# Designing a nanobody against an HTH crp-type domain

The target was an HTH crp-type domain-containing protein from Gammaproteobacteria.

Target sequence: MIALLEDVTFSAIDTRLSKVLLAEESGIITLTHQELATKLGSAREVISRHLKRFEAYGWVSLNRGTVTLLDTEALGKIADKH

Starting nanobody, numbered sequentially along the chain: EVQLVESGGGLVRAGGSLRLSCAASLRSPDLRIHSMGWFRQDPGKEREFVAAIAWSSGSTSYPDSVKGRFTISKDNARNAVYLQMNNLKPEDTAVYYCAVLTRRSGSSRYPLYWGQGTQVTVSS

Here is the predicted structure of the unmutated complex.
Amino acid sequence: MIALLEDVTFSAIDTRLSKVLLAEESGIITLTHQELATKLGSAREVISRHLKRFEAYGWVSLNRGTVTLLDTEALGKIADKH
Amino acid sequence: EVQLVESGGGLVRAGGSLRLSCAASLRSPDLRIHSMGWFRQDPGKEREFVAAIAWSSGSTSYPDSVKGRFTISKDNARNAVYLQMNNLKPEDTAVYYCAVLTRRSGSSRYPLYWGQGTQVTVSS
Repeated sequence: MIALLEDVTFSAIDTRLSKVLLAEESGIITLTHQELATKLGSAREVISRHLKRFEAYGWVSLNRGTVTLLDTEALGKIADKH
Repeated sequence: EVQLVESGGGLVRAGGSLRLSCAASLRSPDLRIHSMGWFRQDPGKEREFVAAIAWSSGSTSYPDSVKGRFTISKDNARNAVYLQMNNLKPEDTAVYYCAVLTRRSGSSRYPLYWGQGTQVTVSS
């Protein structure tokens, strides 16, 4: 976990995406990648790429129609950095 | 350390109803249910969200494809979740998986566990 926080490859899109994901109490965000892109003023492909990176870190689980939060501390630190 | 037992799948004609059940056994005393849900998957396709319920508030979510036809509910005492599926359509045919998002006291991590799945087949 500490190594992930020391990697400053995260952008302003990562910060805004993390904030949107953390707003859902259930930990299961039922927005599509397109809906997230619209909320963030970005393209669907960009949001998909960022979400896949979060999945690779083990912070979320991706299924059709949802993003499930697995690590709120990691996302919270990104949400606070930008 | 988490076991999910699903039941209630089967074969039903279009327009029919089924009720799925899933009970969670948590083997660690500091592990709690945060939310539970149902997902479904056809062979060769990605797993698709069907329904979720937040354990504390009881708040529910559904995709448009099942909204109005499927209802998720819970029984806190049994650590169980149910999916009432009404007005079933052939496109609802899939293996249905129960999922539980858990949390340990004081942790920011939410381990996700999956059941082994139960087949639902809707014939025309």

All structures and binding effects described here were computed, and none was measured.

## CDR3 and the target's Thr68 to Asp71 stretch

The first mutant put tyrosine in place of the binder's Leu101 and leucine in place of Tyr110. Predicted affinity fell sharply from the reference, the starting design. Leu101 had rested against target Gly27 and Thr68, while Tyr110 lay against target Leu70 and Thr72. The mutant could not be placed reliably, and neither edit could be blamed individually.

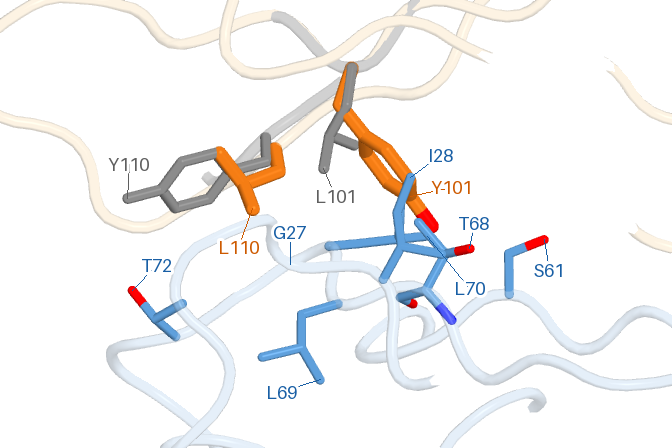
Tyr101 and Leu110, overlaid on the reference pose near target Gly27, Thr68 and Leu70, with old side chains gray, new ones orange and target residues blue. Each close-up shows one of several predicted models, with close polar atoms joined by dashes; the discussion ignores those that don't recur across predictions.

Phenylalanine in place of Leu101, alone, had a strongly negative predicted effect. Again no dependable binding mode emerged. Since both side chains are hydrophobic, shape was the likelier problem: a rigid ring may not fit against target Gly27 and Thr68.

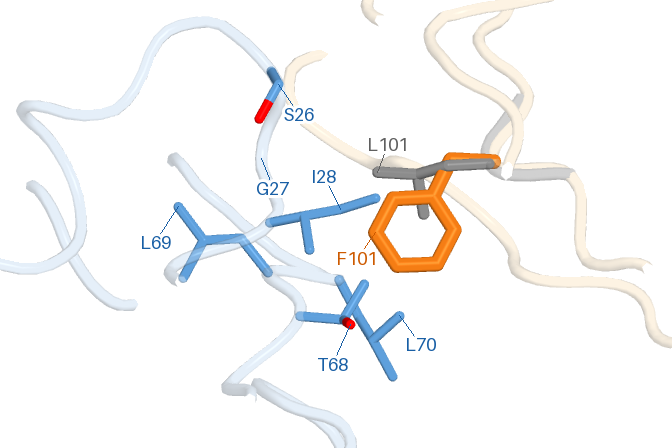
Phenylalanine in place of Leu101, overlaid on the reference pose by target Gly27 and Thr68.

With lysine in place of Ser56 and valine in place of Leu101, the nanobody was much less likely to bind, by the model. The shorter valine lost target Gly27 and only grazed Thr68, and Lys56 gave up serine's faint contact with target Glu25. Binder Leu112 also left target Leu70, suggesting wider loosening of CDR3.

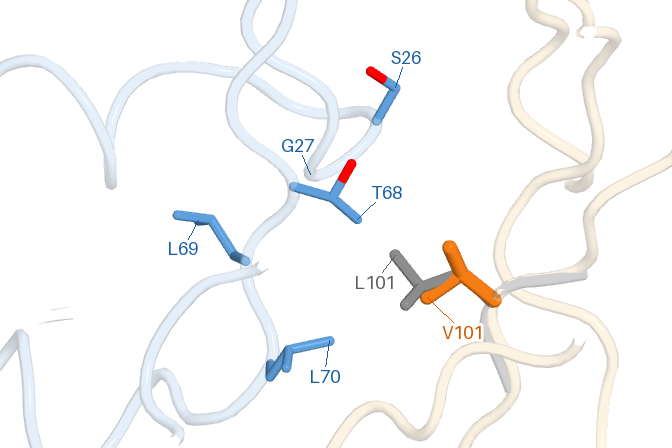
Valine in place of Leu101, near target Gly27 and Thr68.

Valine in place of Arg109 lowered predicted affinity. The arginine had packed against target Asp71 and formed a salt bridge with it, whereas the short, uncharged valine merely brushed Leu70 and Asp71. Losing the charge pair was a plausible cause.

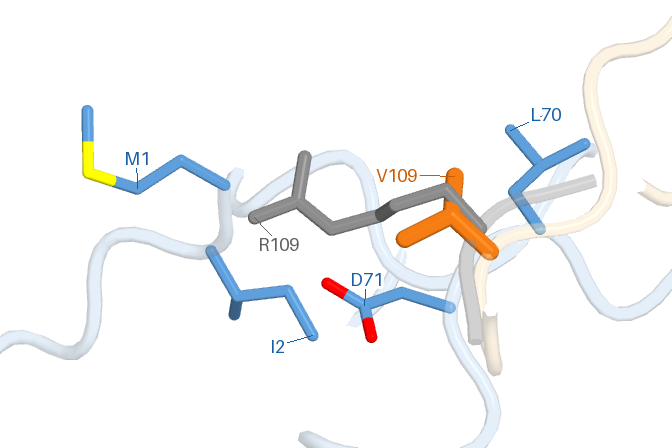
Valine in place of Arg109, beside target Leu70 and Asp71.

The predicted effect of tyrosine in place of Arg109 was strongly negative, and the complex could not be modelled with confidence. Tyrosine has bulk but no positive charge, so size alone apparently did not satisfy target Asp71.

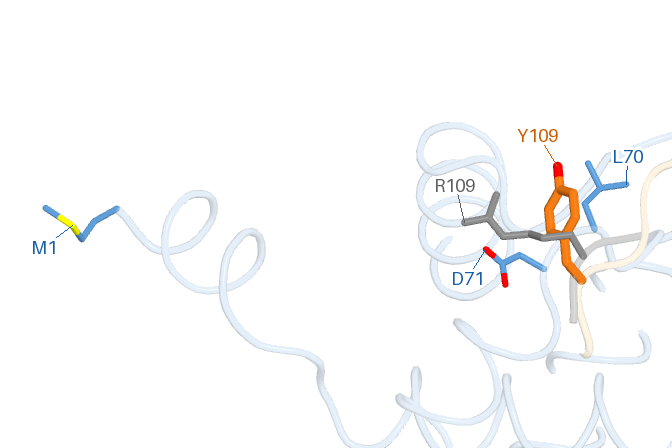
Tyrosine in place of Arg109, near target Asp71.

Threonine in place of Ser35, together with isoleucine in place of Arg109, made binding less likely in the model. In CDR1, Thr35 kept serine's hydrogen bond to the backbone of target Ser26 and its contact with Ile28. Ile109 still lay against target Asp71 but could form no salt bridge, making it the more obvious suspect.

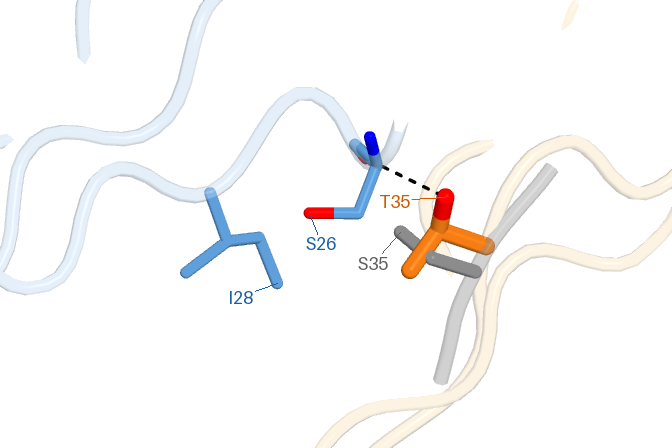
Threonine in place of Ser35, beside target Ser26 and Ile28.

Predicted affinity also fell with asparagine in place of Ser61 and serine in place of Tyr110. Asn61, in CDR2, still touched target Thr30. Ser110 preserved the backbone-to-backbone hydrogen bond with target Leu70 but lost the ring's packing on Leu70 and Thr72. Backbone pairing can survive an edit that strips away nonpolar contact, which may have been the cost here.

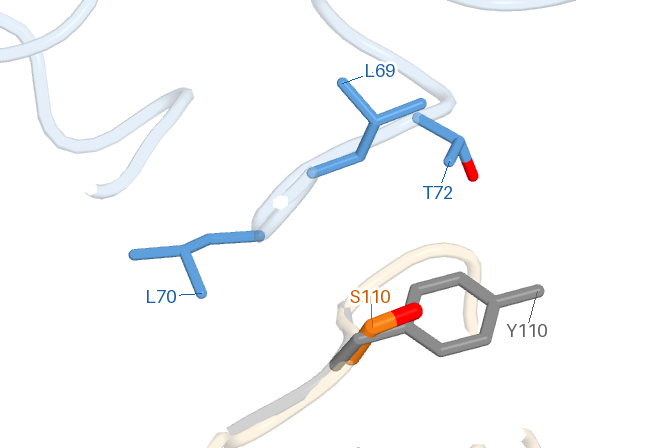
Serine in place of Tyr110, by target Leu70 and Thr72.

Lysine in place of Leu101 and glutamine in place of Tyr110 caused a large drop in predicted affinity, leaving no trustworthy pose. Both edits brought polar groups to positions that had packed against the target, and burying such groups without partners is generally costly.

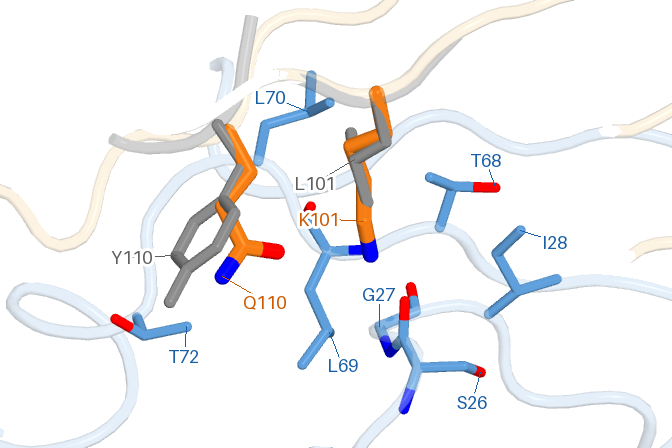
Lys101 and Gln110, overlaid on the reference pose near target Gly27, Thr68 and Leu70.

Serine in place of Arg109 left the nanobody far less likely to bind, by the model, with no convincing placement. Serine lacks both the charge and the reach that arginine offered target Asp71. The contacts did not explain why it fared worse than valine.

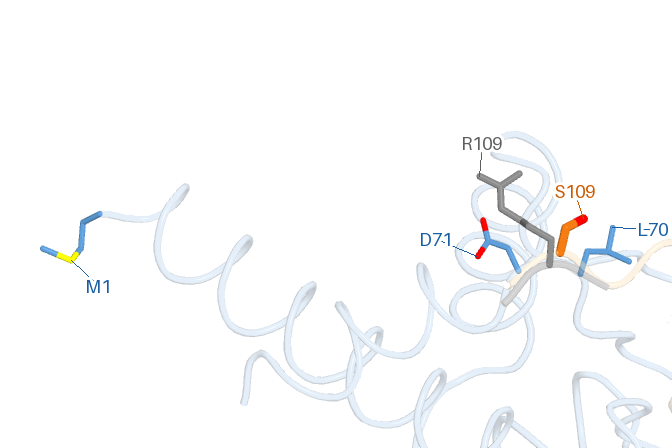
Serine in place of Arg109, near target Asp71.

## CDR1 and CDR2 along the target's Glu25 to Thr30 stretch

Threonine in place of Asp30 and lysine in place of His34 had a positive predicted effect. Binder position 30 made no stable target contact before or after. Like histidine, Lys34 hydrogen-bonded to the backbone of target Glu25 and lay against Ser26. Elsewhere, binder Phe49 gained contact with target Gly65 and binder Tyr110 with target Leu69, while binder Ser108 lost a hydrogen bond to target Glu73. A more positive CDR1 may have suited the acidic Glu25, though neither edit was tested alone. This mutant became the reference.

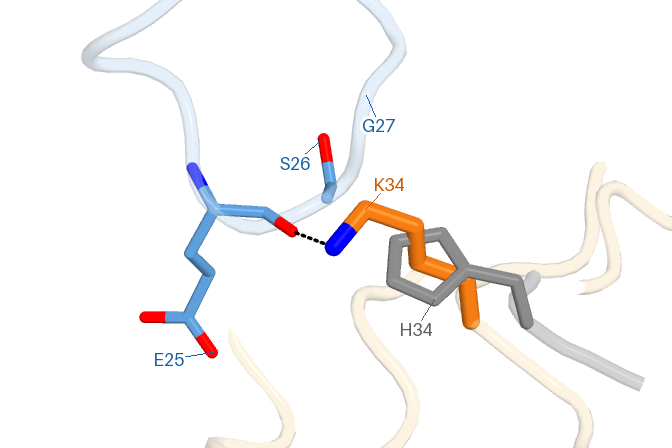
Lysine in place of His34, beside target Glu25 and Ser26.

Isoleucine in place of Ala52 raised predicted affinity. In the reference the alanine scarcely reached target Ile28, but the larger side chain packed against it, probably filling spare room with hydrophobic contact. Binder Ser61 also gained a hydrogen bond to target Thr30. The new reference carried Thr30, Lys34 and Ile52.

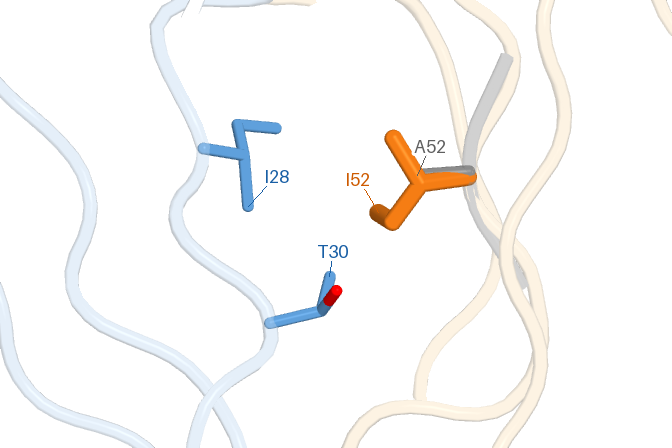
Isoleucine in place of Ala52, by target Ile28 and Thr30.

## CDR3 and its neighbours across both stretches

Valine in place of Leu101, with arginine in place of Ser108, had a large negative predicted effect. Val101 traded target Gly27 and Thr68 for Ile28. Arg108 retained the backbone hydrogen bonds to target Thr72 but lost serine's bond to Asp71. Framework contacts with target Asn63, Arg64 and Gly65 also disappeared, suggesting that the disturbance spread beyond the loop.

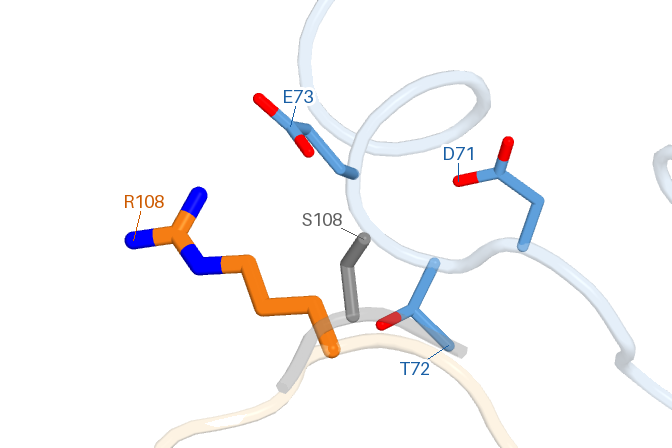
Arginine in place of Ser108, near target Asp71, Thr72 and Glu73.

The model made binding much less likely with lysine in place of Ser35 and leucine in place of Tyr110. Leu110 kept tyrosine's contacts with target Leu69, Leu70 and Thr72. Lys35 hydrogen-bonded to target Ser26 and the backbone of Ile28, but binder Lys34 and Ala54 came away from Ser26, and binder Ser57 lost its bond to target Glu25. The long lysine may have displaced its neighbours.

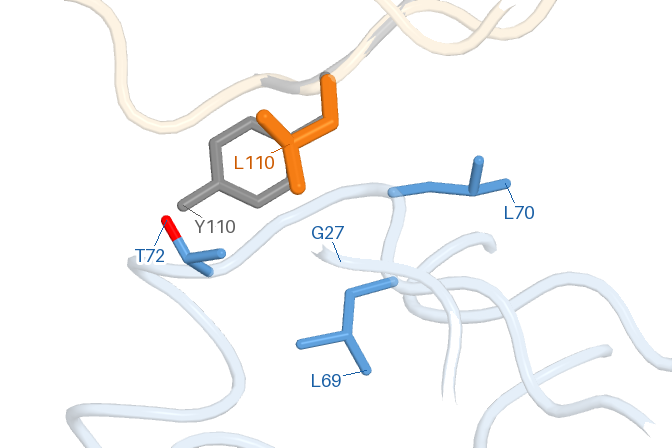
Leucine in place of Tyr110, by target Leu69, Leu70 and Thr72.

Threonine in place of Leu101 and lysine in place of Arg109 reduced predicted affinity. Lys109 maintained the salt bridge to target Asp71, while Thr101 left target Gly27 and Thr68 for Ile28. The contacts therefore pointed to position 101, without clearing the lysine.

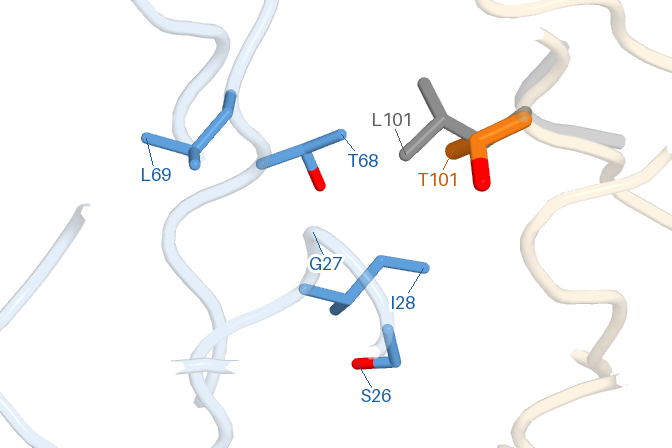
Threonine in place of Leu101, near target Gly27, Ile28 and Thr68.

## The target's Glu25 to Thr30 edge

For asparagine in place of Lys34, the predicted effect was negative. Asparagine hydrogen-bonded to the backbones of target Glu25 and Ser26, but lacked lysine's packing on Ser26. Binder Tyr110 also lost target Leu69, and binder Leu112 lost target Leu70. Extra hydrogen bonding apparently did not make up for lysine's length or charge.

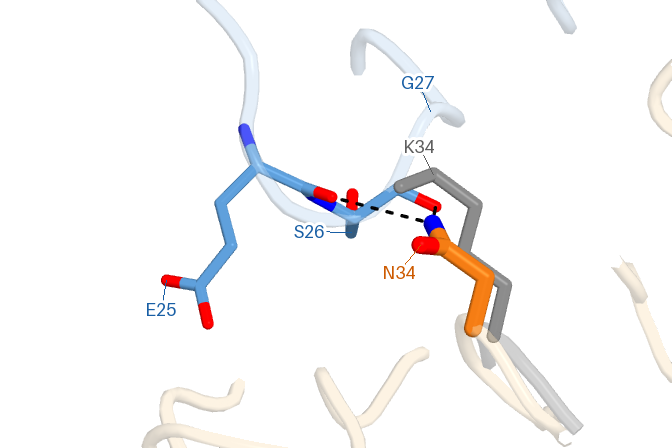
Asparagine in place of Lys34, beside target Glu25 and Ser26.

Phenylalanine in place of Ser56 and aspartate in place of Ser61 left predicted affinity about the same. Phe56, like serine, only skimmed target Glu25, and Asp61 reproduced serine's hydrogen bond and packing with target Thr30. Both positions seemed tolerant of these edits, and the reference was kept.

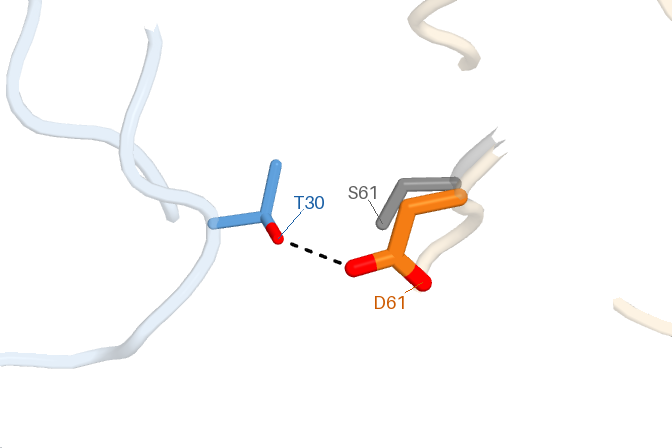
Aspartate in place of Ser61, beside target Thr30.

With phenylalanine in place of Ser57 and methionine in place of Leu101, predicted affinity fell steeply, and no reliable complex emerged. Phenylalanine could not supply serine's hydrogen bond to target Glu25, and unbranched methionine may have fitted poorly against target Gly27 and Thr68. Either could have been responsible.

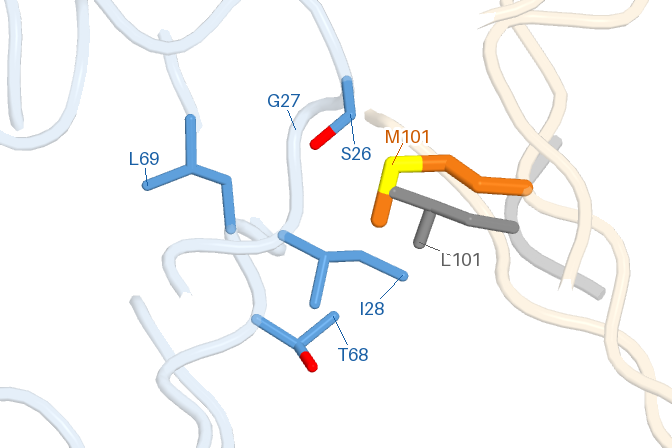
Methionine in place of Leu101, near target Gly27 and Thr68.

Asparagine in place of Ser35 made the nanobody less likely to bind, by the model. It kept the hydrogen bond to the backbone of target Ser26 but shifted its packing from Ser26 to Ile28. As with lysine here, binder Ala54 lost target Ser26 and binder Ser57 lost target Glu25, suggesting little room for a larger residue.

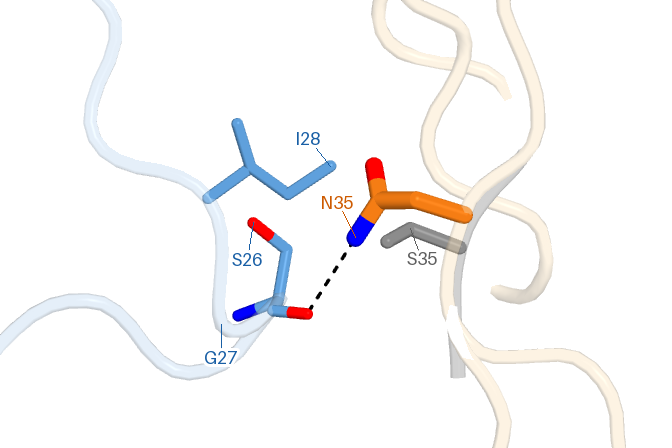
Asparagine in place of Ser35, by target Ser26 and Ile28.

## The whole interface

The best design had threonine in place of Asp30, lysine in place of His34 and isoleucine in place of Ala52. Its predicted affinity was far above that of the start, and its interface was modelled with confidence.

Final sequence: EVQLVESGGGLVRAGGSLRLSCAASLRSPTLRIKSMGWFRQDPGKEREFVAIIAWSSGSTSYPDSVKGRFTISKDNARNAVYLQMNNLKPEDTAVYYCAVLTRRSGSSRYPLYWGQGTQVTVSS

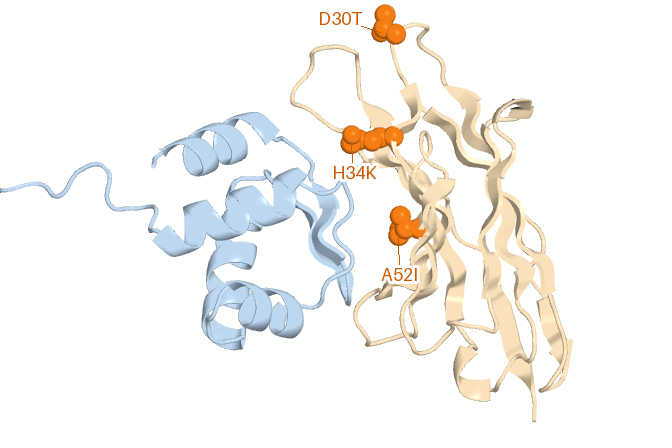
The final complex, with the target pale blue, the binder pale orange and the side chains that differ from the start as orange spheres.

In CDR3, the predictions favored leucine at binder position 101 against target Gly27 and Thr68, and a positive side chain at 109, with arginine best supported, against target Asp71. They also favored keeping Tyr110 over target Leu69, Leu70 and Thr72, and Ser108 beside Asp71, though these were only edited in pairs. The unedited framework residues Phe39 and Glu46 to Phe49 held the target's Asn63 to Thr66 stretch.

Along target Glu25 to Thr30, the predictions favored a long, positive lysine at binder position 34, a small serine at 35, a hydrophobic isoleucine at 52 against target Ile28, and keeping the hydrogen bond from binder Ser57 to target Glu25. Positions 56 and 61 appeared more forgiving. The edits to avoid were uncharged residues at 109, long side chains at 35 and replacements for Leu101, since every mutant that changed this leucine lost predicted affinity.